# Fitting an antibody to the helical face of a DUF6922 protein

An antibody approaching this site on a DUF6922 domain-containing protein from Candidatus Shapirobacteria meets two kinds of chemistry. Its helices display oily and aromatic side chains beside glutamates, and a binder must cover the former without stranding the latter away from water or a polar partner.

Target sequence: MGLPKFFQSCFPSYDLTRLNIKKDKNLIVTQILNFGTEKEIEWLGKNYSQEEIEEVVRFPISGMWMKSVLLYWLNIFGIKISQNNLGKAIINLNSI

Starting antibody Fv: VH: QVQLQQSGPELEKPGASVKISCKASGYTFFVYAANWVKQSHGKSLEWIGLINLNKGFTSYNQKFRGKATLTVDKSSSTAYMDLLSLTSEDSAVYFCARHQHGSWSLAYWGSGTPVTVSS VL: DIELTQSPAIMSASPGEKVTMTCSASSSVDDIHWYQQKSGTSPKRWIYDTSNLESGVPGRFSGSGSGNSYSLTISSVEAEDDATYYCQQGDGFKWTFGSGTKVEIK

Computed backbone of the complex, before any changes:
């Protein structure tokens, strides 16, 4: 079953009908935590366990996170990661 | 829609304790922290502390350690603050407030609970 | 702990005047947030993350700054701007409010 229509702003280059809540968990959780509204955050809580959401933050997808947002969620969930892993996760906008 | 409903005014004697509440609605409880803020008459805002609504982690302004105790009841989506050993200096309006996700600014505020301590 | 010093403590302005108030941090902070409070009411978030206006805040308000020096500006004050404005910084562990700037409209 695809994602609700109101999620499109979190996934600007994705076809929501092709995203699967089980197979694409890491992507879905990452995008909503970075860009989601309160409604989309509420949806996450209803569709994934806290442990599943925390695991996505503990092992952040390389290059997909806004720094301030990742730091916020690490704090909320009480998770610590290495500076190396933090650096790998952050969106790099300084490429030439 | 996010709402923070605080308990009503309290009138107490010195040495008593009081427990005030902040009931949340309209949001996912586990992804936020609740903050408590004191405002004495004619004075600035003072941050008292916060409680992580999921894990129950607390952080206190050192000034309020031993004075305030923060707890949460997940089943009712309610945060509590106990004020202990009341004195006239504890007379104030106490606000609960919540940040928005991804930011530490206080987006939502309760209406405040006045506490008056008189002999 | 980071101290926030707001200046001035009180100011008066006539409708149409430009008003600027400052918030100075004792050490560098990432962002300052601003709250408007009218007498007898709860504070309302007004400007967040230094420069973002809360929904419904008039465009005459602006926020700016970096490091340890921040400001809130009202380009042309109106009677409804009569209030106290507080700055705030914080993270998931510690939070600090400034002492406030009271704006009185003549």
């Amino acid at each position: 079953m695809g994602l609700p229509k109101f999620f499109q702003s979190c996934f600007p280059s994705y076809d929501l009908t092709r995203l699967n809540i089980k197979k694409d968990k890491n992507l879905i959780v990452t995008q909503i935590l970075n860009f989601g509204t309160e409604k989309e955050i509420e949806w996450l809580g209803k569709n994934y366990s806290q442990e599943e959401i925390e695991e996505v933050v503990r092992f952040p997808i390389s290059g997909m996170w806004m720094k301030s947002v990742l730091l916020y969620w690490l704090n909320i969930f009480g998770i610590k990661i290495s500076q190396n892993n933090l650096g790998k996760a952050i969106i790099n906008l300084n490429s030439i | 829609q996010v709402q923070l409903q605080q308990s009503g005014p309290e009138l107490e004697k010195p040495g008593a304790s009081v427990k005030i509440s902040c009931k949340a609605s309209g949001y996912t409880f586990f992804v936020y922290a609740a903050n408590w803020v004191k405002q004495s008459h004619g004075k600035s805002l003072e941050w008292i502390g916060l409680i992580n609504l999921n894990k129950g982690f607390t952080s206190y302004n050192q000034k309020f350690r031993g004075k305030a105790t923060l707890t949460v009841d997940k089943s009712s989506s309610t945060a509590y603050m106990d004020l202990l050993s009341l004195t006239s200096e504890d007379s104030a309006v106490y606000f609960c407030a919540r940040h928005q996700h991804g930011s530490w600014s206080l987006a939502y505020w309760g209406s405040g609970t006045p506490v008056t301590v008189s002999s | 702990d980071i101290e926030l010093t707001q200046s001035p403590a009180i100011m008066s302005a006539s409708p149409g005047e430009k008003v600027t108030m400052t918030c100075s941090a004792s050490s560098s902070v990432d962002d300052i947030h601003w709250y408007q409070q009218k007498s007898g009411t709860s504070p309302k978030r007004w400007i967040y993350d230094t420069s973002n206006l809360e929904s419904g805040v008039p465009g005459r308000f602006s926020g700016s700054g970096s490091g340890n020096s921040y400001s809130l500006t009202i380009s042309s004050v109106e009677a409804e701007d009569d209030a106290t404005y507080y700055c705030q910084q914080g993270d998931g562990f510690k939070w600090t409010f400034g002492s406030g700037t009271k704006v009185e409209i003549k």

H: and L: mark heavy- and light-chain residues, numbered sequentially along each chain; target residues have no prefix. Nothing was measured in a lab: structures were computed, and each effect was judged by a predicted interface score.

## Around Tyr72 and Trp73

The first variant combined H:Ala33→Pro, H:His99→Ser and L:Gly92→Asn. The histidine had hydrogen-bonded to Tyr72 and rested against it, while the alanine and glycine grazed Ile76 and Asn75, respectively. Predicted affinity fell, so the starting design remained the running best. No reliable binding arrangement emerged, leaving the cause uncertain.

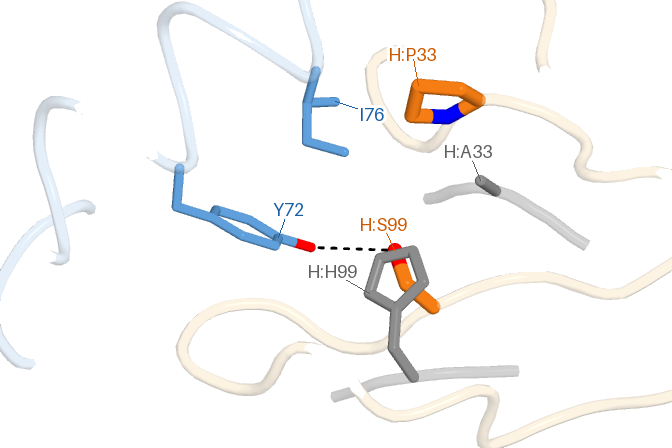
H:His99→Ser and H:Ala33→Pro near Tyr72 and Ile76, with old side chains gray, new ones orange and target residues blue. These views use one predicted model apiece and draw its polar contacts as dashes; the text goes by what most predictions agree on, which may be fewer bonds.

Next came H:Val31→Phe, H:Asn52→Phe and H:Gly102→Leu. The valine had touched Trp73 and made a backbone hydrogen bond to Tyr72, the asparagine had bonded to Ile76's backbone, and the glycine had brushed Tyr72. This variant was predicted to bind far more tightly and became the running best. H:Phe31 nestled among Ile41, Leu44, Gly45, Ile53, Trp73 and Phe77. H:Phe52 covered Asn75 and Ile76, while H:Leu102 met Val69 and Tyr72, bonding to the latter through its backbone. Burying more nonpolar surface probably helped, though no single mutation can take the credit.

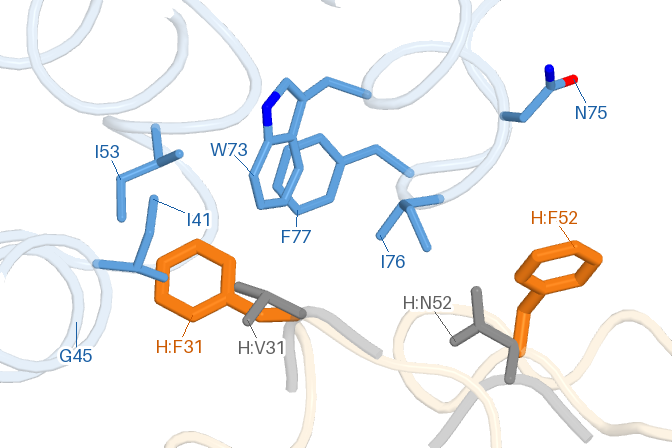
H:Val31→Phe and H:Asn52→Phe with Ile41, Ile53, Trp73, Asn75, Ile76 and Phe77.

H:Phe31→Tyr and H:Leu102→His revisited two of those positions, alongside H:His101→Met, which replaced a residue bonded to Gly36's backbone and lying along Thr37, Glu38 and Ile41. The modelled interaction got much weaker. H:Met101 reached Tyr72 and Trp73, but H:Tyr31 lost Leu44, Gly45 and Ile53, and H:His102 lost Tyr72. Tyrosine's hydroxyl may fit poorly in so oily a recess.

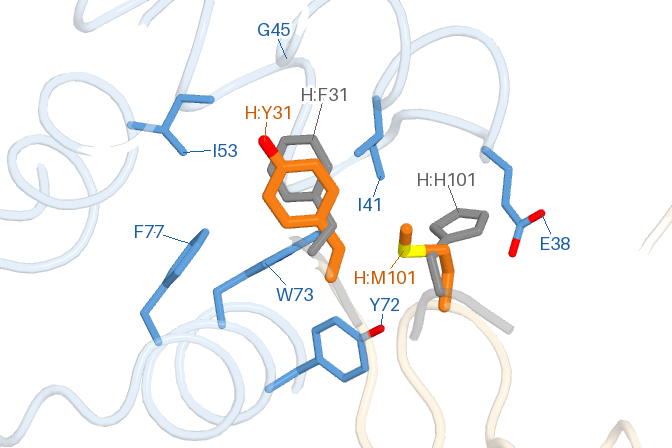
H:Phe31→Tyr and H:His101→Met with Glu38, Ile41, Ile53, Tyr72, Trp73 and Phe77.

## The acidic edge and Ile76

H:Tyr27→Asn and H:Tyr32→Arg replaced two rings that skimmed the region around Glu42, and H:Arg98→Asn removed a salt bridge to Glu38. The result was far inferior by the score, and the complex could not be modelled with confidence. A new arginine nearby may be no substitute for a well-placed one.

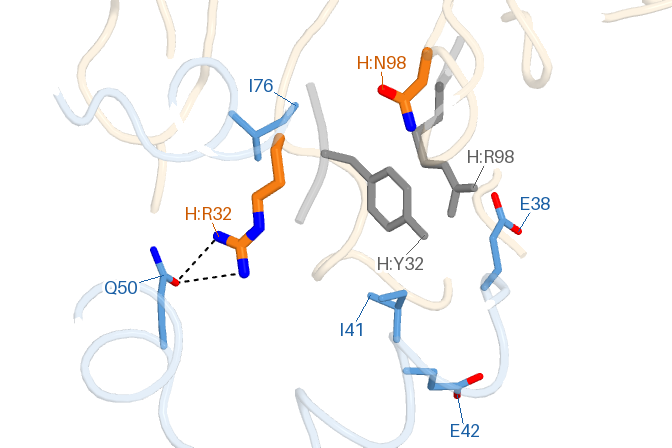
H:Tyr32→Arg and H:Arg98→Asn with Glu38, Ile41 and Glu42.

H:Tyr27→Leu and H:Phe52→Ile exchanged rings for aliphatic side chains, the first lightly touching Glu42 and the second covering Asn75 and Ile76. Predicted affinity dropped sharply. H:Leu27 found Lys46, but H:Ile52 kept only Ile76, and H:Thr28 lost its hydrogen bonds to Glu42. The changes plausibly loosened both areas.

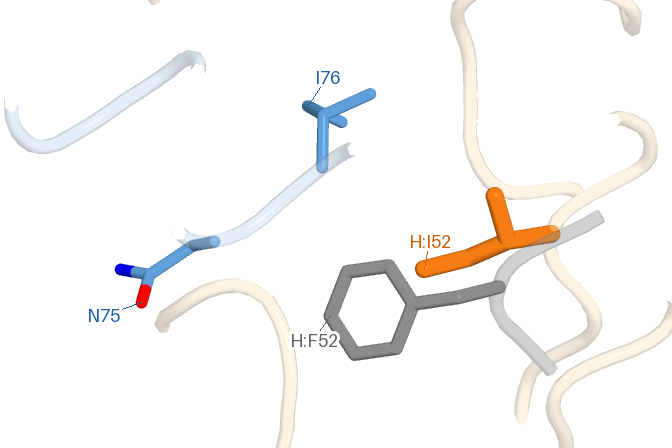
H:Phe52→Ile beside Asn75 and Ile76.

## From Ile53 across to Val69

Another variant carried H:Phe30→Val, H:Phe31→Lys and H:Asn54→Asp. H:Phe30 had lain against Gln50, Ile53 and Phe77, H:Phe31 had filled the recess, and the asparagine had bonded to Glu54 and touched Phe77. Binding was predicted to be far weaker, with no dependable placement. Burying lysine and setting aspartate beside a glutamate could both be costly.

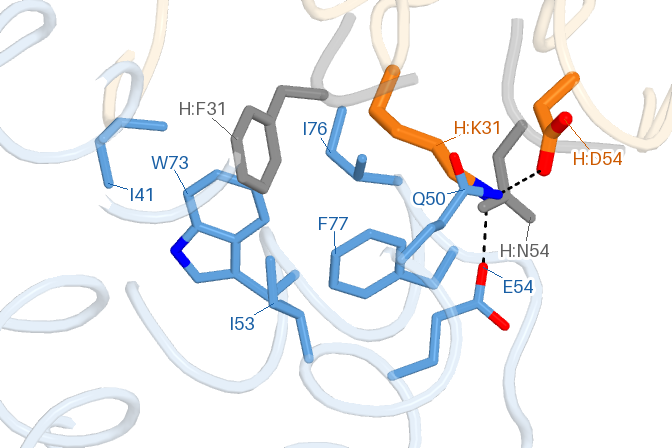
H:Phe31→Lys and H:Asn54→Asp with Ile41, Ile53, Glu54, Trp73 and Phe77.

H:Phe30→Glu and H:Leu102→Gln put polar groups against Ile53 and Phe77 on one side and Val69 and Tyr72 on the other. Predicted affinity was much lower. H:Glu30 only grazed Gln50 and Ile76, whereas H:Gln102 kept both neighbours and bonded to Leu33's backbone. That new bond apparently could not offset the lost hydrophobic cover.

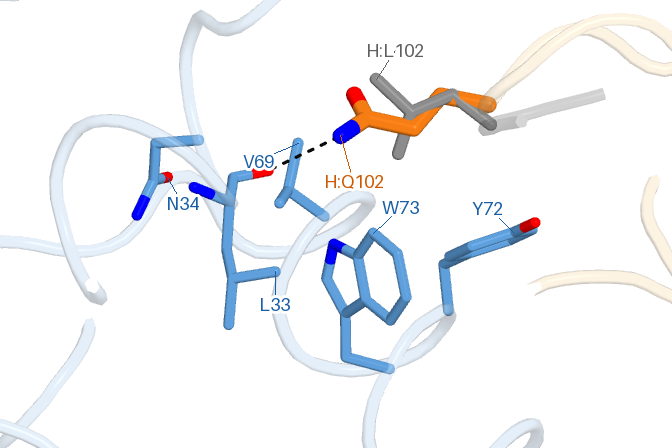
H:Leu102→Gln among Leu33, Val69, Tyr72 and Trp73.

H:His99→Ile, H:Leu102→Phe and H:Trp104→Met changed three residues surrounding Tyr72; the leucine also met Val69, and the tryptophan Ile76. By the score, this variant was far inferior. H:Ile99 and H:Met104 still touched Tyr72, but the methionine missed Ile76 and H:Phe102 merely brushed Gly36. Shape seems to matter here as well as hydrophobicity.

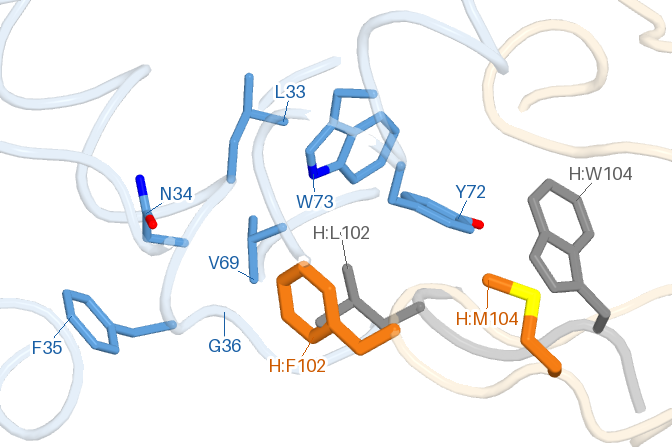
H:Leu102→Phe and H:Trp104→Met with Gly36, Val69 and Tyr72.

H:Tyr32→Asp, H:Asn54→Thr and H:Leu102→Ser altered a light contact near Glu38 and Glu42, the bond to Glu54, and the cover over Val69 and Tyr72. The modelled interaction weakened greatly, and its geometry was uncertain. The glutamates might repel aspartate, and serine is probably too small to replace leucine.

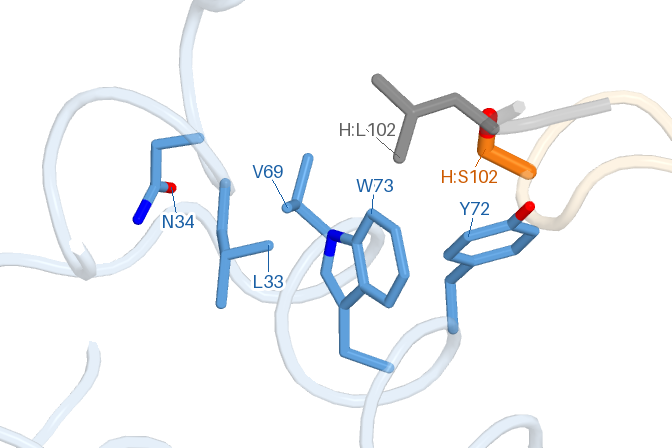
H:Leu102→Ser, laid onto the earlier design's pose, near Val69, Tyr72 and Trp73.

## Between Gly78 and Glu38

H:Phe31→Asn changed the ring in the recess, while H:Phe57→Trp enlarged one resting on Gly78. Predicted affinity fell steeply, and no trustworthy arrangement was found. Asparagine would likely leave the recess underfilled, though tryptophan's effect cannot be separated.

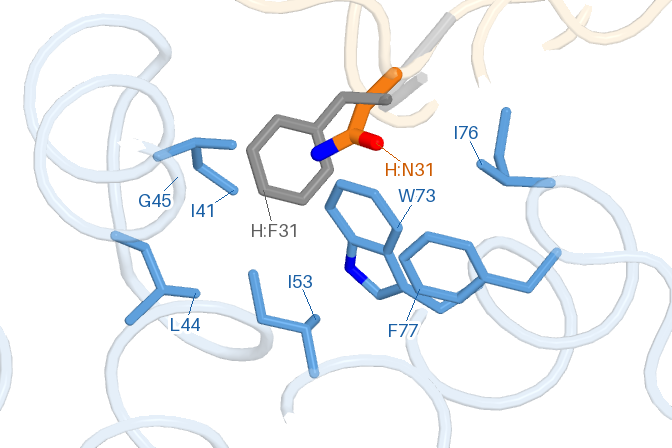
H:Phe31→Asn with Ile41, Leu44, Ile53, Trp73 and Phe77.

H:Phe57→Arg replaced the same Gly78 contact, paired with H:His101→Pro at the residue bonded to Gly36 and Glu38. Predicted affinity rose, making this the running best. H:Arg57 hydrogen-bonded to Asn75's backbone, and H:Pro101 sat against Glu38, Ile41 and Trp73. H:Asn54 also switched its bond from Glu54 to Ile76's backbone. Arginine's reach or a stiffer loop could explain the gain.

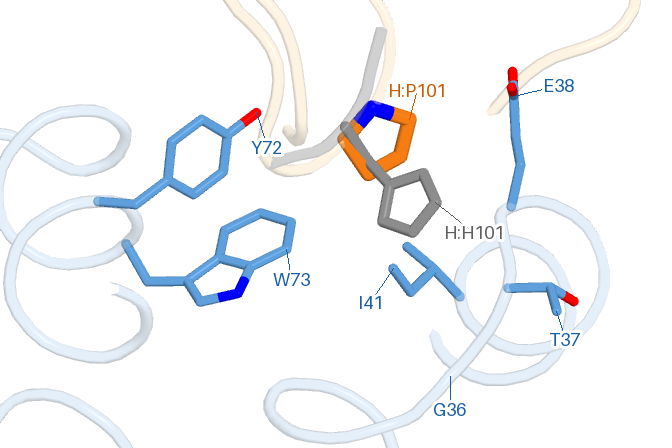
H:His101→Pro with Gly36, Glu38, Ile41 and Trp73.

H:Arg98→Ser and H:Tyr108→Lys moved a positive charge from the salt bridge with Glu38 to a position that had only grazed that glutamate. The variant was predicted to bind much more weakly. H:Lys108 did form a salt bridge, while H:Ser98 made no steady contact. Pairing the charge seems insufficient; the original arginine's geometry, or the tyrosine, may matter too.

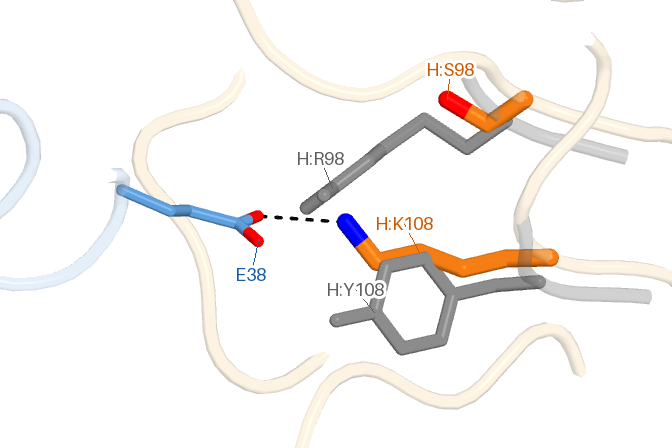
H:Tyr108→Lys and H:Arg98→Ser beside Glu38.

## Glu42 and the surrounding loops

H:Thr28→Glu, H:Phe31→Asn and H:Arg57→His replaced, respectively, hydrogen bonds to Glu42, the ring in the recess and the bond to Asn75. Predicted affinity was far lower, without a credible model of the complex. A glutamate facing Glu42 may have compounded the loss of phenylalanine.

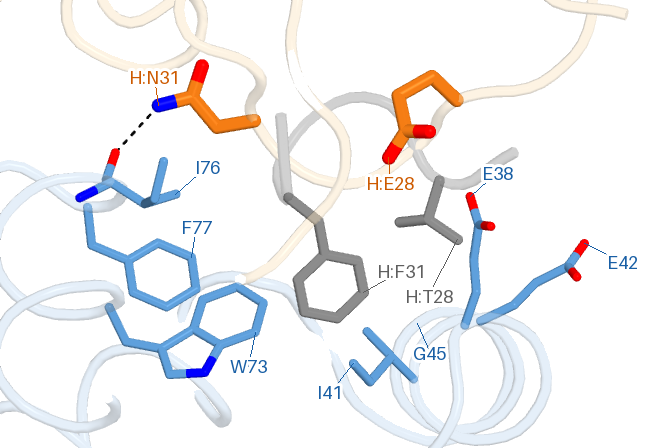
H:Phe31→Asn and H:Thr28→Glu with Ile41, Glu42, Trp73 and Phe77.

H:Ala33→Pro, H:Leu53→Thr and H:Ser103→Asn involved residues with little target contact, just the serine brushing Tyr72. The modelled interaction got stronger, and this became the running best. H:Pro33 met Ile76, H:Phe30 regained Phe77, and H:Arg57 added a bond to Asn75. The other two new residues made no steady contact, so any contribution was presumably indirect. The same proline had appeared in the first variant, suggesting that its context or companion mutations mattered.

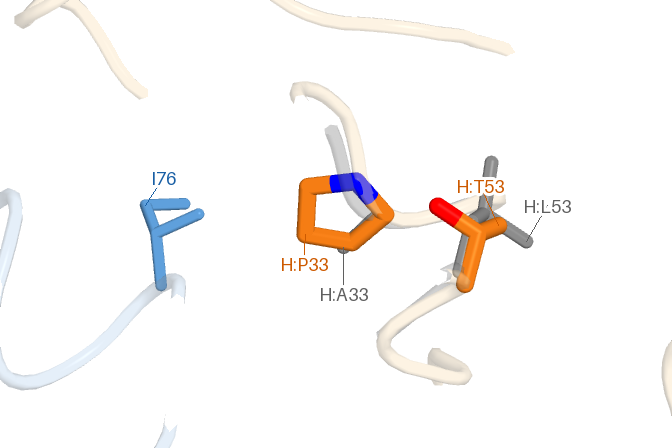
H:Ala33→Pro and H:Leu53→Thr, shown with Ile76.

H:Tyr27→Ile and H:Tyr32→Phe changed one tyrosine grazing Glu42 and another grazing Glu38 and Ile41. Predicted affinity fell a long way. H:Phe32 lay against Glu42 and H:Ile27 skimmed both glutamates, but H:Arg98's salt bridge disappeared. The tyrosines may help organize this acidic edge despite their light contacts.

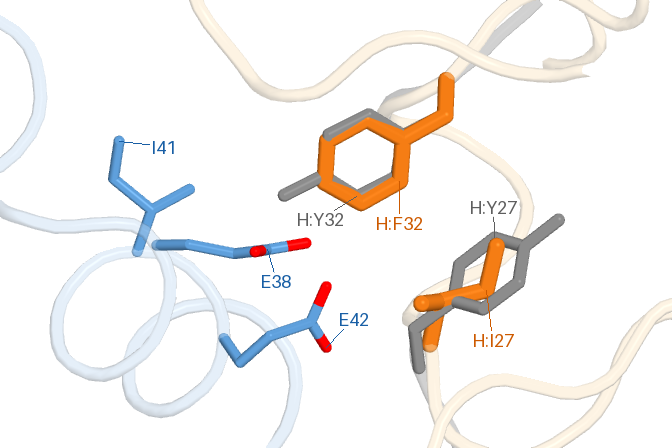
H:Tyr32→Phe and H:Tyr27→Ile with Glu38, Ile41 and Glu42.

## The whole interface

The overall best carried H:Val31→Phe, H:Ala33→Pro, H:Asn52→Phe, H:Leu53→Thr, H:Phe57→Arg, H:His101→Pro, H:Gly102→Leu and H:Ser103→Asn. Its interface was modelled confidently, and it was predicted to bind far more tightly than the start.

Final sequence: VH: QVQLQQSGPELEKPGASVKISCKASGYTFFFYPANWVKQSHGKSLEWIGLIFTNKGRTSYNQKFRGKATLTVDKSSSTAYMDLLSLTSEDSAVYFCARHQPLNWSLAYWGSGTPVTVSS VL: DIELTQSPAIMSASPGEKVTMTCSASSSVDDIHWYQQKSGTSPKRWIYDTSNLESGVPGRFSGSGSGNSYSLTISSVEAEDDATYYCQQGDGFKWTFGSGTKVEIK

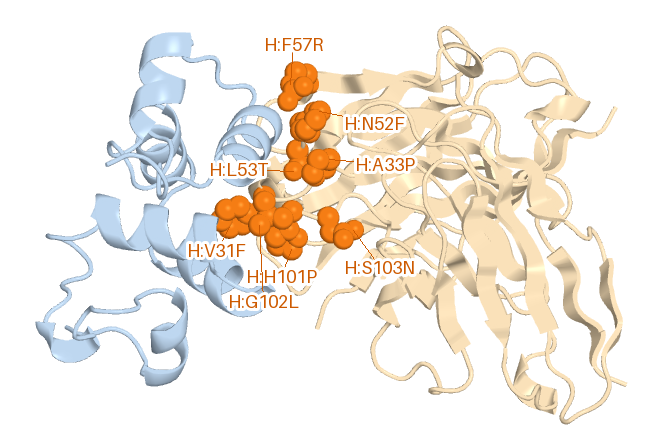
The final complex, with the target pale blue, the binder pale orange and side chains differing from the start as orange spheres.

Although every mutation was tested in combination, the predictions favor a well-fitted hydrophobic centre. That means H:Phe30 and H:Phe31 against Ile53 and Phe77, with the latter also reaching Ile41 and Trp73; H:Phe52 and H:Trp104 over Ile76; and H:Leu102 against Val69 and Tyr72. Compact prolines fit at H:33 and H:101.

Around that centre, they favor precisely placed polar partners: H:Arg98 and H:Tyr108 for Glu38, H:Thr28 for Glu42, H:Arg57 for Asn75 and H:His99 for Tyr72. They argue against polar replacements at H:30, H:31 or H:102, a bulky ring at H:102, acidic residues facing the glutamates, and discarding H:Tyr27 or H:Tyr32 because their contacts look slight.